A tryptophan on a target helix is the most distinctive residue of this site, and positively charged, nonpolar and asparagine side chains surround it. The target is the MTH538 TIR-like domain, and the binder is a 92-residue helical minibinder. Both the structures and the binding outcomes described here came from computation; nothing was measured.

Target sequence: MARRVFFSFHYQQDLWRVNVVRNSGLIEGVAAAGFHDTSLWEETKRQGDDAVIRLIDNGLKGTSVTVVLIGEQTASRRYVTYEIDKSAAEGNGLLGIYIHNIKDRSGKLGTLGPIPAALSKRGAPIYTWEYGQLGRWVEAAYQAAHPHG

Starting binder sequence: SEEAERETREIQAEEDVIEALFPRFNEAAYLGDAAAARRIFDEAAGRVQGLAEHVERRFRRSPSEAAEVNLENAALFERMLRDKREVLERLE

The tryptophan is W16 of the target. Near it lay target N19, V20, R22 and N23, with R4, K103 and R105 adding positive charge, and L26, I27, F35 and Y131 offering nonpolar or aromatic surface. The starting binder met this site with its helices 1 and 3. On helix 1, E15 and D16 formed salt bridges with target R105, E19 touched target W16 and N19, and Y30 lay against target A2 and R4. On helix 3, E72 paired with target K103, N73 touched target W16, and M80 sat against target V20, N23 and Y131. This starting design was the first reference.

## Trial 1: P23M and N26D

Both substitutions were on binder helix 1, facing the target around R22. The mutant was more likely to bind than the starting design, by the model, and became the new reference. P23 had rested on target R22; M23 reached target F35. N26 had hydrogen-bonded through its side chain to the backbone of target R22, G25 and I27, whereas D26 formed a salt bridge with R22 and touched L26. Elsewhere, binder F77 now lay against target W16, while L76 lost its contacts with V20 and Y131. A likely reason for the gain is that aspartate's negative charge suits R22, but the two substitutions were not separated.

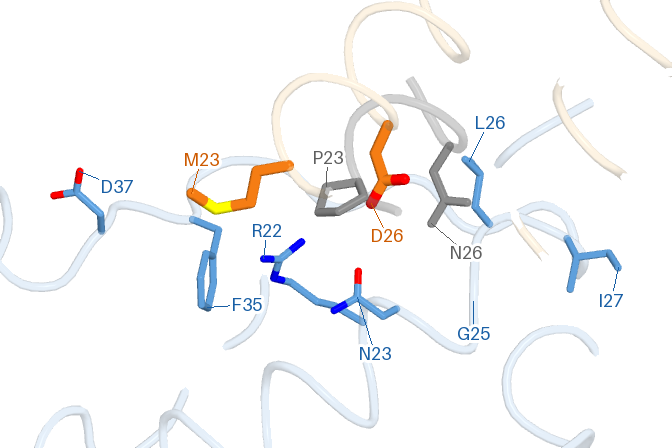
Binder substitutions P23M and N26D near target R22, L26 and F35, with the old side chains in gray, the new ones in orange and the target's residues in blue. The close-ups each come from a single predicted structure, whose polar contacts are dashed; a bond that most other predictions lack is treated as absent in the text.

## Trial 2: D16N and D26E

These helix 1 substitutions removed a charge at position 16 and lengthened the acid at position 26. The mutant ranked about the same as the reference, which stayed in place. D16 had made a salt bridge with target R105; N16 made a hydrogen bond to it instead. E26 kept the contact with target L26 but lost the salt bridge with R22. The backbone hydrogen bond from binder Q12 to R105 also went. The inference is that a neutral polar side chain at position 16 can still serve R105 well enough.

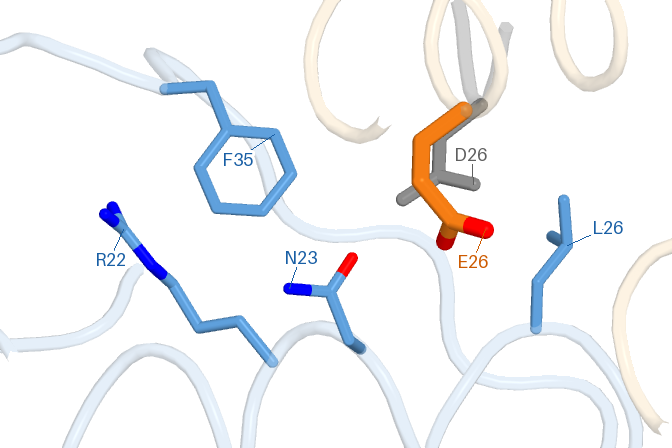
Binder substitution D26E beside target R22 and L26.

## Trial 3: E15Q and E86F

One substitution was on helix 1 and the other on helix 3. The mutant was predicted to bind far worse, so the reference was kept. In the reference, E15 touched target W16 and formed a salt bridge with R105, while E86 lay against target I27. The model gave no placement of the mutant that could be trusted, so the new contacts cannot be read. Glutamine has no charge with which to keep the salt bridge, but the data do not show whether that, or the phenylalanine, caused the drop.

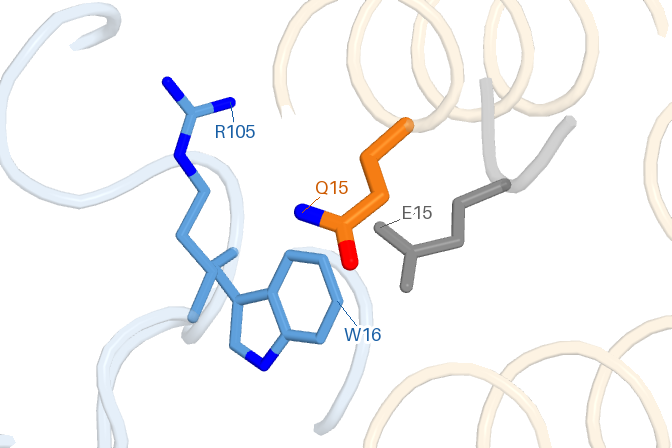
Binder substitution E15Q near target W16 and R105.

## Trial 4: A29E and K84R

Here a small helix 1 residue became an acid, and a helix 3 lysine became arginine. By the model, the mutant was far less likely to bind, and the reference remained. A29 had made only marginal contact with target L26, and K84 had hydrogen-bonded to target N23. The mutant's placement was too uncertain to show what replaced these contacts. Since arginine keeps lysine's positive charge, the new acid near nonpolar L26 is the more suspect change, though this is only an inference.

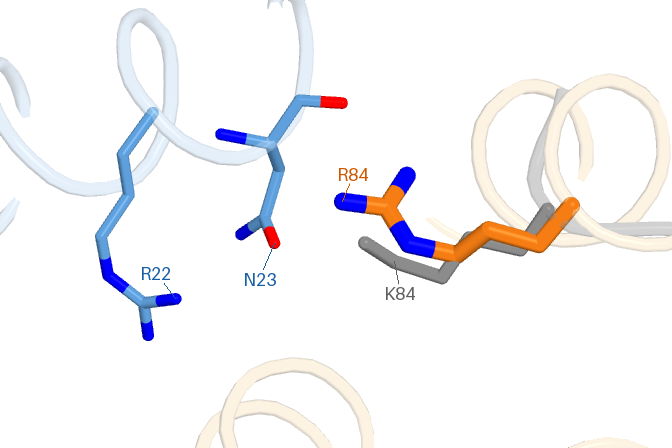
Binder substitution K84R near target R22 and N23, with the mutant laid onto the reference pose.

## Trial 5: E27L and N73T

Position 27 is on helix 1 and position 73 on helix 3. This mutant ranked far worse than the reference, which was retained. E27 had formed a salt bridge with target R4. N73 had touched target W16, and its side chain had hydrogen-bonded to the backbone of R105. The mutant sat differently on the target: L27 made only slight contact with L40 and E43, and T73 held no lasting contact. Leucine carries no charge to pair with R4, which may have contributed to the shift.

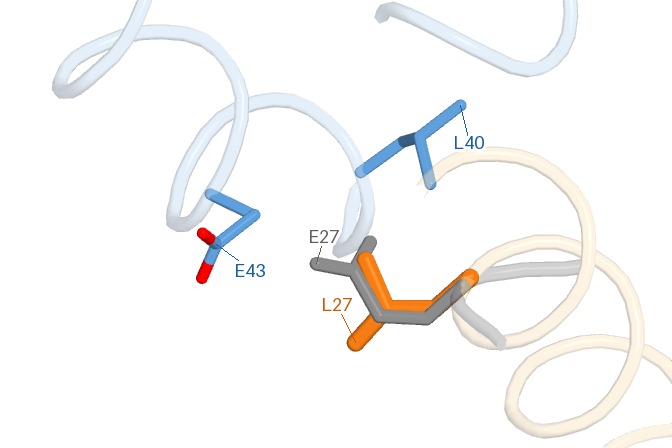
Binder substitution E27L near target L40 and E43, with the old binder laid onto the new pose.

## Trial 6: E27F and A29R

Both substitutions were on helix 1, at the end of the site near target R4 and L26. The mutant was predicted to bind worse, and the reference did not change. F27 lost the salt bridge with R4 and found no stable partner. R29 did gain contacts, touching target E28 and hydrogen-bonding to the backbone of I27, while binder E15 lost its contact with W16. The new contacts at position 29 evidently did not make up for the losses. As with leucine, an uncharged side chain at position 27 could not pair with R4.

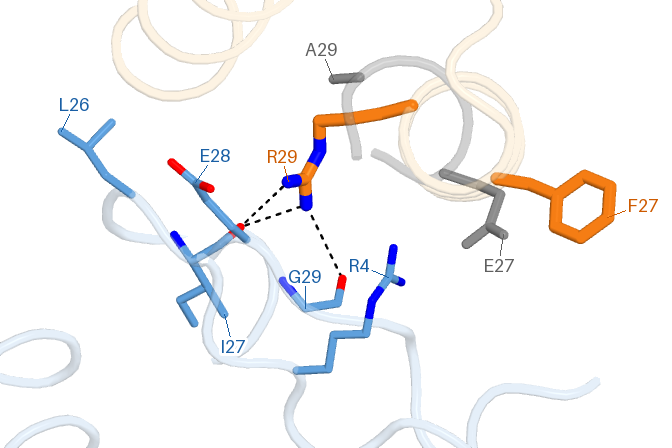
Binder substitutions E27F and A29R near target R4, I27 and E28.

## Trial 7: E15R and F77Y

Both positions faced target W16 in the reference, E15 from helix 1 and F77 from helix 3. The mutant was far less likely to bind, by the model, and was not carried forward. E15 had also paired with target R105. No dependable placement emerged, so the fate of these contacts is unknown. Arginine at position 15 would bring positive charge toward the positive R105, a plausible reason for the drop, but the added hydroxyl at position 77 cannot be excluded.

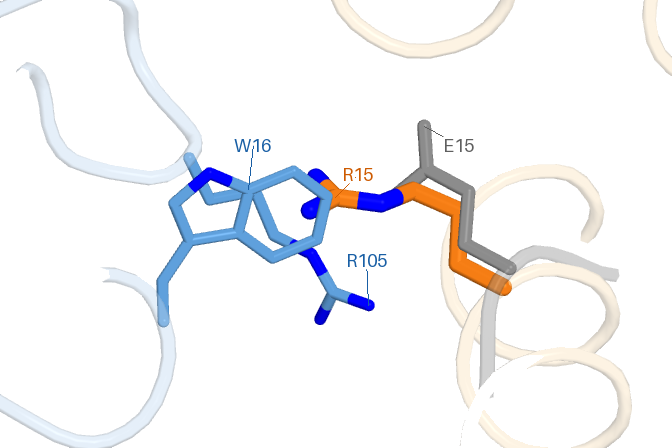
Binder substitution E15R near target W16 and R105, with the mutant laid onto the reference pose.

## Trial 8: D26F and F77D

This pair put an aromatic ring on helix 1 and an acid on helix 3. It ranked far worse, leaving the reference as it was. F26 touched target R22, N23 and L26, but the salt bridge with R22 was gone. D77 made no lasting contact where F77 had lain against W16. The salt bridges from binder E15 to R105 and from E27 to R4 were lost too. Replacing an aromatic ring with a small charged group beside tryptophan is a likely part of the cause.

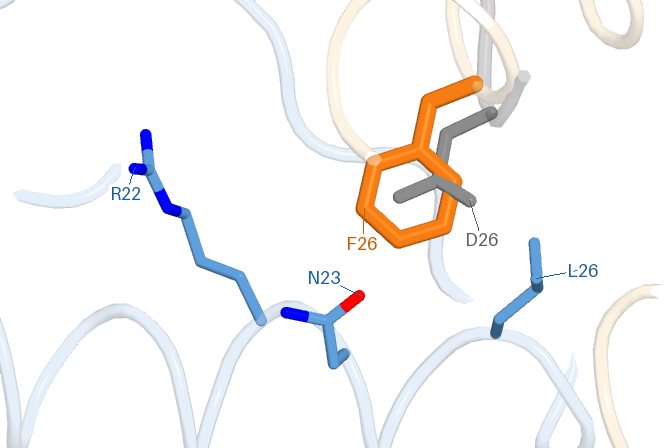
Binder substitution D26F near target R22, N23 and L26.

## Trial 9: E15Y and R79F

Both substitutions introduced aromatic side chains, on helices 1 and 3. The mutant was predicted to bind far worse, and the reference held. E15 had touched target W16 and paired with R105; R79 had hydrogen-bonded to target S24 and lain against Y131. The model could not place the mutant reliably. The known contacts do not explain the size of the drop, since an aromatic residue could in principle suit either W16 or Y131.

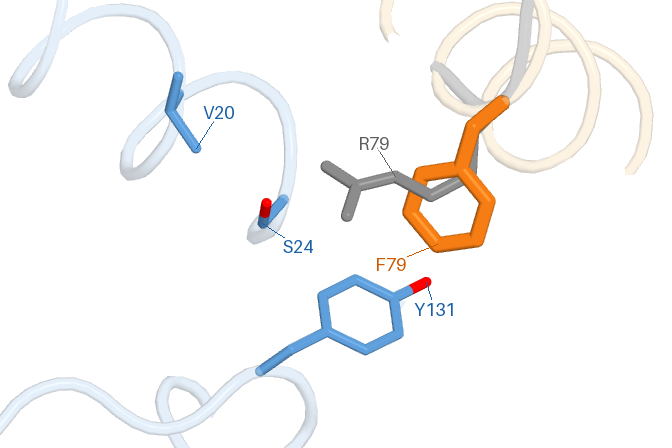
Binder substitution R79F near target V20, S24 and Y131, with the mutant laid onto the reference pose.

## Trial 10: N73K and D83S

Both positions are on helix 3. By the model, this mutant was far less likely to bind, so the reference was unchanged. N73 had touched target W16 and hydrogen-bonded to the backbone of R105, while D83 had hydrogen-bonded to target Y131. With no trustworthy placement, the replacements' contacts are unknown. Lysine would add positive charge close to R105, which probably did not help.

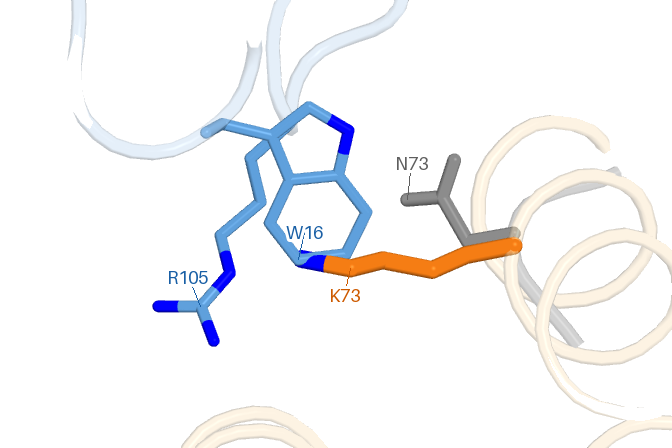
Binder substitution N73K near target W16 and R105, with the mutant laid onto the reference pose.

## Trial 11: N73Q and D83E

The same two positions received side chains of similar chemistry, each longer by one carbon. The mutant ranked far worse, and the reference stayed. Again its placement was unreliable, so it is unclear whether Q73 could still meet W16 and R105, or E83 could meet Y131. As polarity and charge were preserved, the added length is the likelier problem, at one position or both.

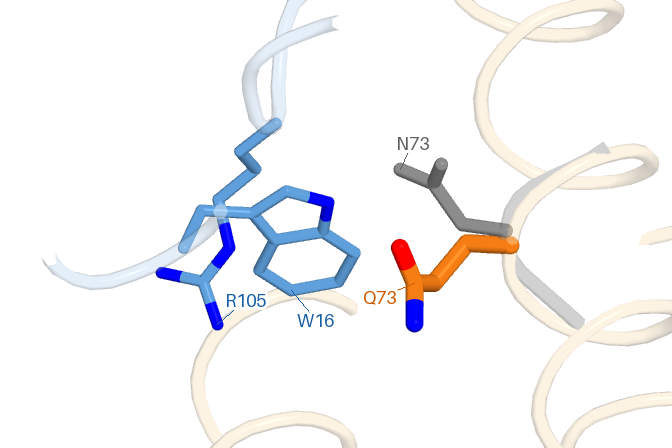
Binder substitution N73Q near target W16 and R105, with the mutant laid onto the reference pose.

## Trial 12: E19L and Y30I

These helix 1 substitutions replaced an acid and an aromatic residue with nonpolar ones. The mutant was predicted to bind about as well as the reference, which was kept. E19 had touched target N19, paired with R22 and hydrogen-bonded to N23. L19 touched W16 and N19 instead, and its backbone hydrogen-bonded to R22. I30 kept contact with R4 and met G29, but lost A2 and A31. Nonpolar contact with W16 may have offset the lost charge pairing.

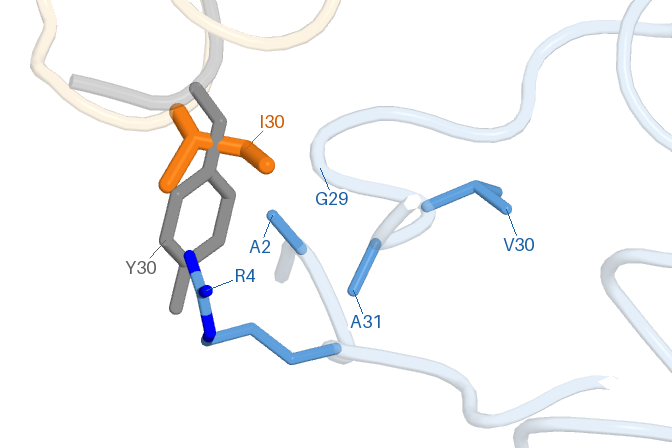
Binder substitution Y30I near target A2, R4, G29 and A31.

## Trial 13: E15M and E19M

Two helix 1 acids became methionines. The mutant was about as likely to bind as the reference, by the model, and did not replace it. M15 still touched target W16 and R105, without the salt bridge. M19 touched W16 and N19 but gave up its polar links to R22 and N23. Methionine's flexible nonpolar side chain probably compensated through W16. The result also suggests that losing the charge at position 15 is not damaging in every setting.

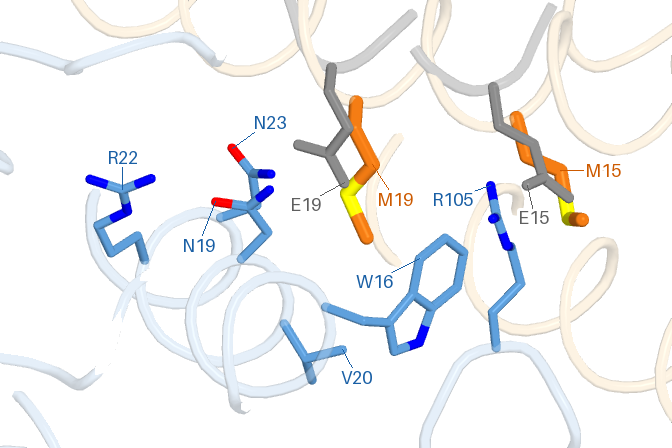
Binder substitutions E15M and E19M near target W16, N19, R22 and R105.

## Trial 14: E86D and R90Y

Both substitutions were near the end of helix 3, close to target I27. The mutant ranked far worse, and the reference stood. E86 had lain against I27 and R90 had only grazed it; neither D86 nor Y90 kept a lasting contact. Binder F22 also lost N23, and E27 lost its salt bridge with R4. New contacts from L76 to W16 and from D83 to N23 did not rescue the prediction. Aspartate is shorter than glutamate, which may explain the lost contact at position 86.

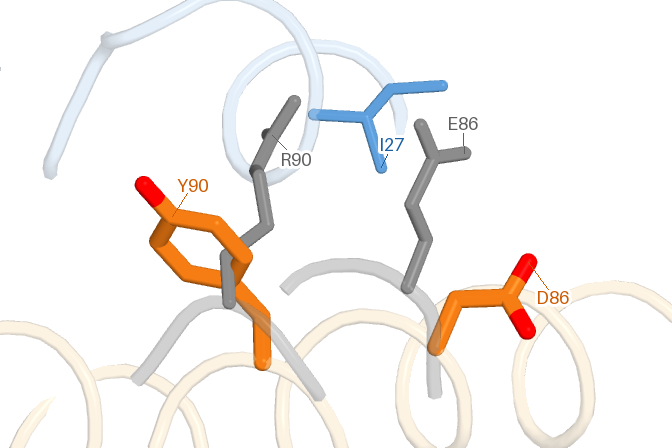
Binder substitutions E86D and R90Y near target I27.

## Trial 15: E19N and M80F

One substitution was on helix 1, the other on helix 3. The mutant was predicted to bind better than the reference and replaced it. Binder N19 kept its contact with target N19 and its hydrogen bond to N23, but lost the salt bridge with R22. F80 touched V20 and N23, just as M80 had. Binder R79 lost its hydrogen bond to S24. Phenylalanine's ring may suit V20 well, but the contact lists barely explain the gain, and the pair was not split.

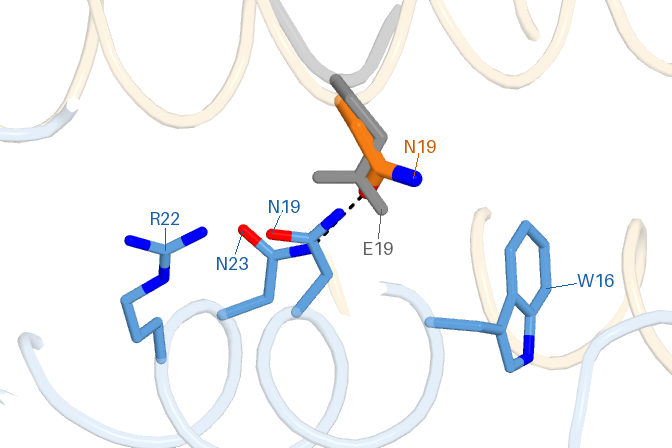
Binder substitution E19N near target N19, R22 and N23.

## What this target wants from a binder

The best design overall was the mutant from trial 15, carrying P23M, N26D, E19N and M80F. It ranked far better than the starting design, by the model.

Best binder sequence: SEEAERETREIQAEEDVINALFMRFDEAAYLGDAAAARRIFDEAAGRVQGLAEHVERRFRRSPSEAAEVNLENAALFERFLRDKREVLERLE

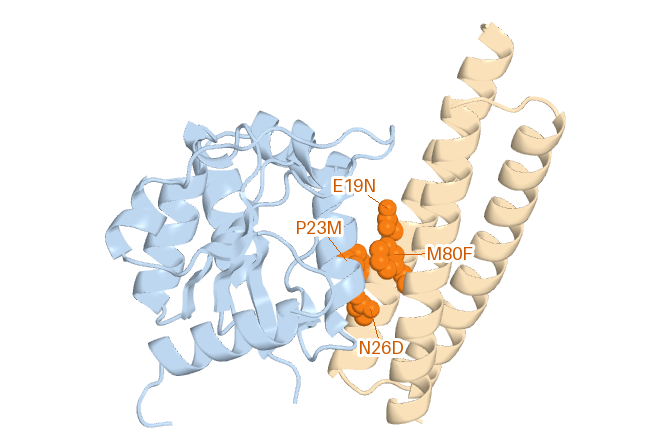
The whole final complex, with the target in pale blue, the binder in pale orange and the side chains that differ from the start as orange spheres.

The predictions favor a binder that surrounds target W16 and places acids near the site's positive charges. On helix 3, they favor keeping F77 against W16 and N73 between W16 and the backbone of R105. Every substitution tried at either position came with a large drop, though always alongside a second change. D83 and E86 also merit caution for the same reason.

On helix 1, an acid at position 27 is favored to pair with R4, since both uncharged replacements accompanied losses. Position 16 can apparently be acidic or neutral and polar. Position 15 accepted methionine in one pair, but glutamine, arginine and tyrosine appeared in pairs that fell sharply. Position 19 is more forgiving: leucine and methionine were neutral in their pairs, and asparagine was part of an improvement. At position 26, either acid looks suitable, while position 23 favors methionine as part of the first improved pair.

A nonpolar side chain is favored at position 80, with phenylalanine in the best design. The predictions advise against positive charge near R105, an acid facing W16, and charged side chains at position 29. Testing the paired substitutions singly would show which of these preferences hold on their own.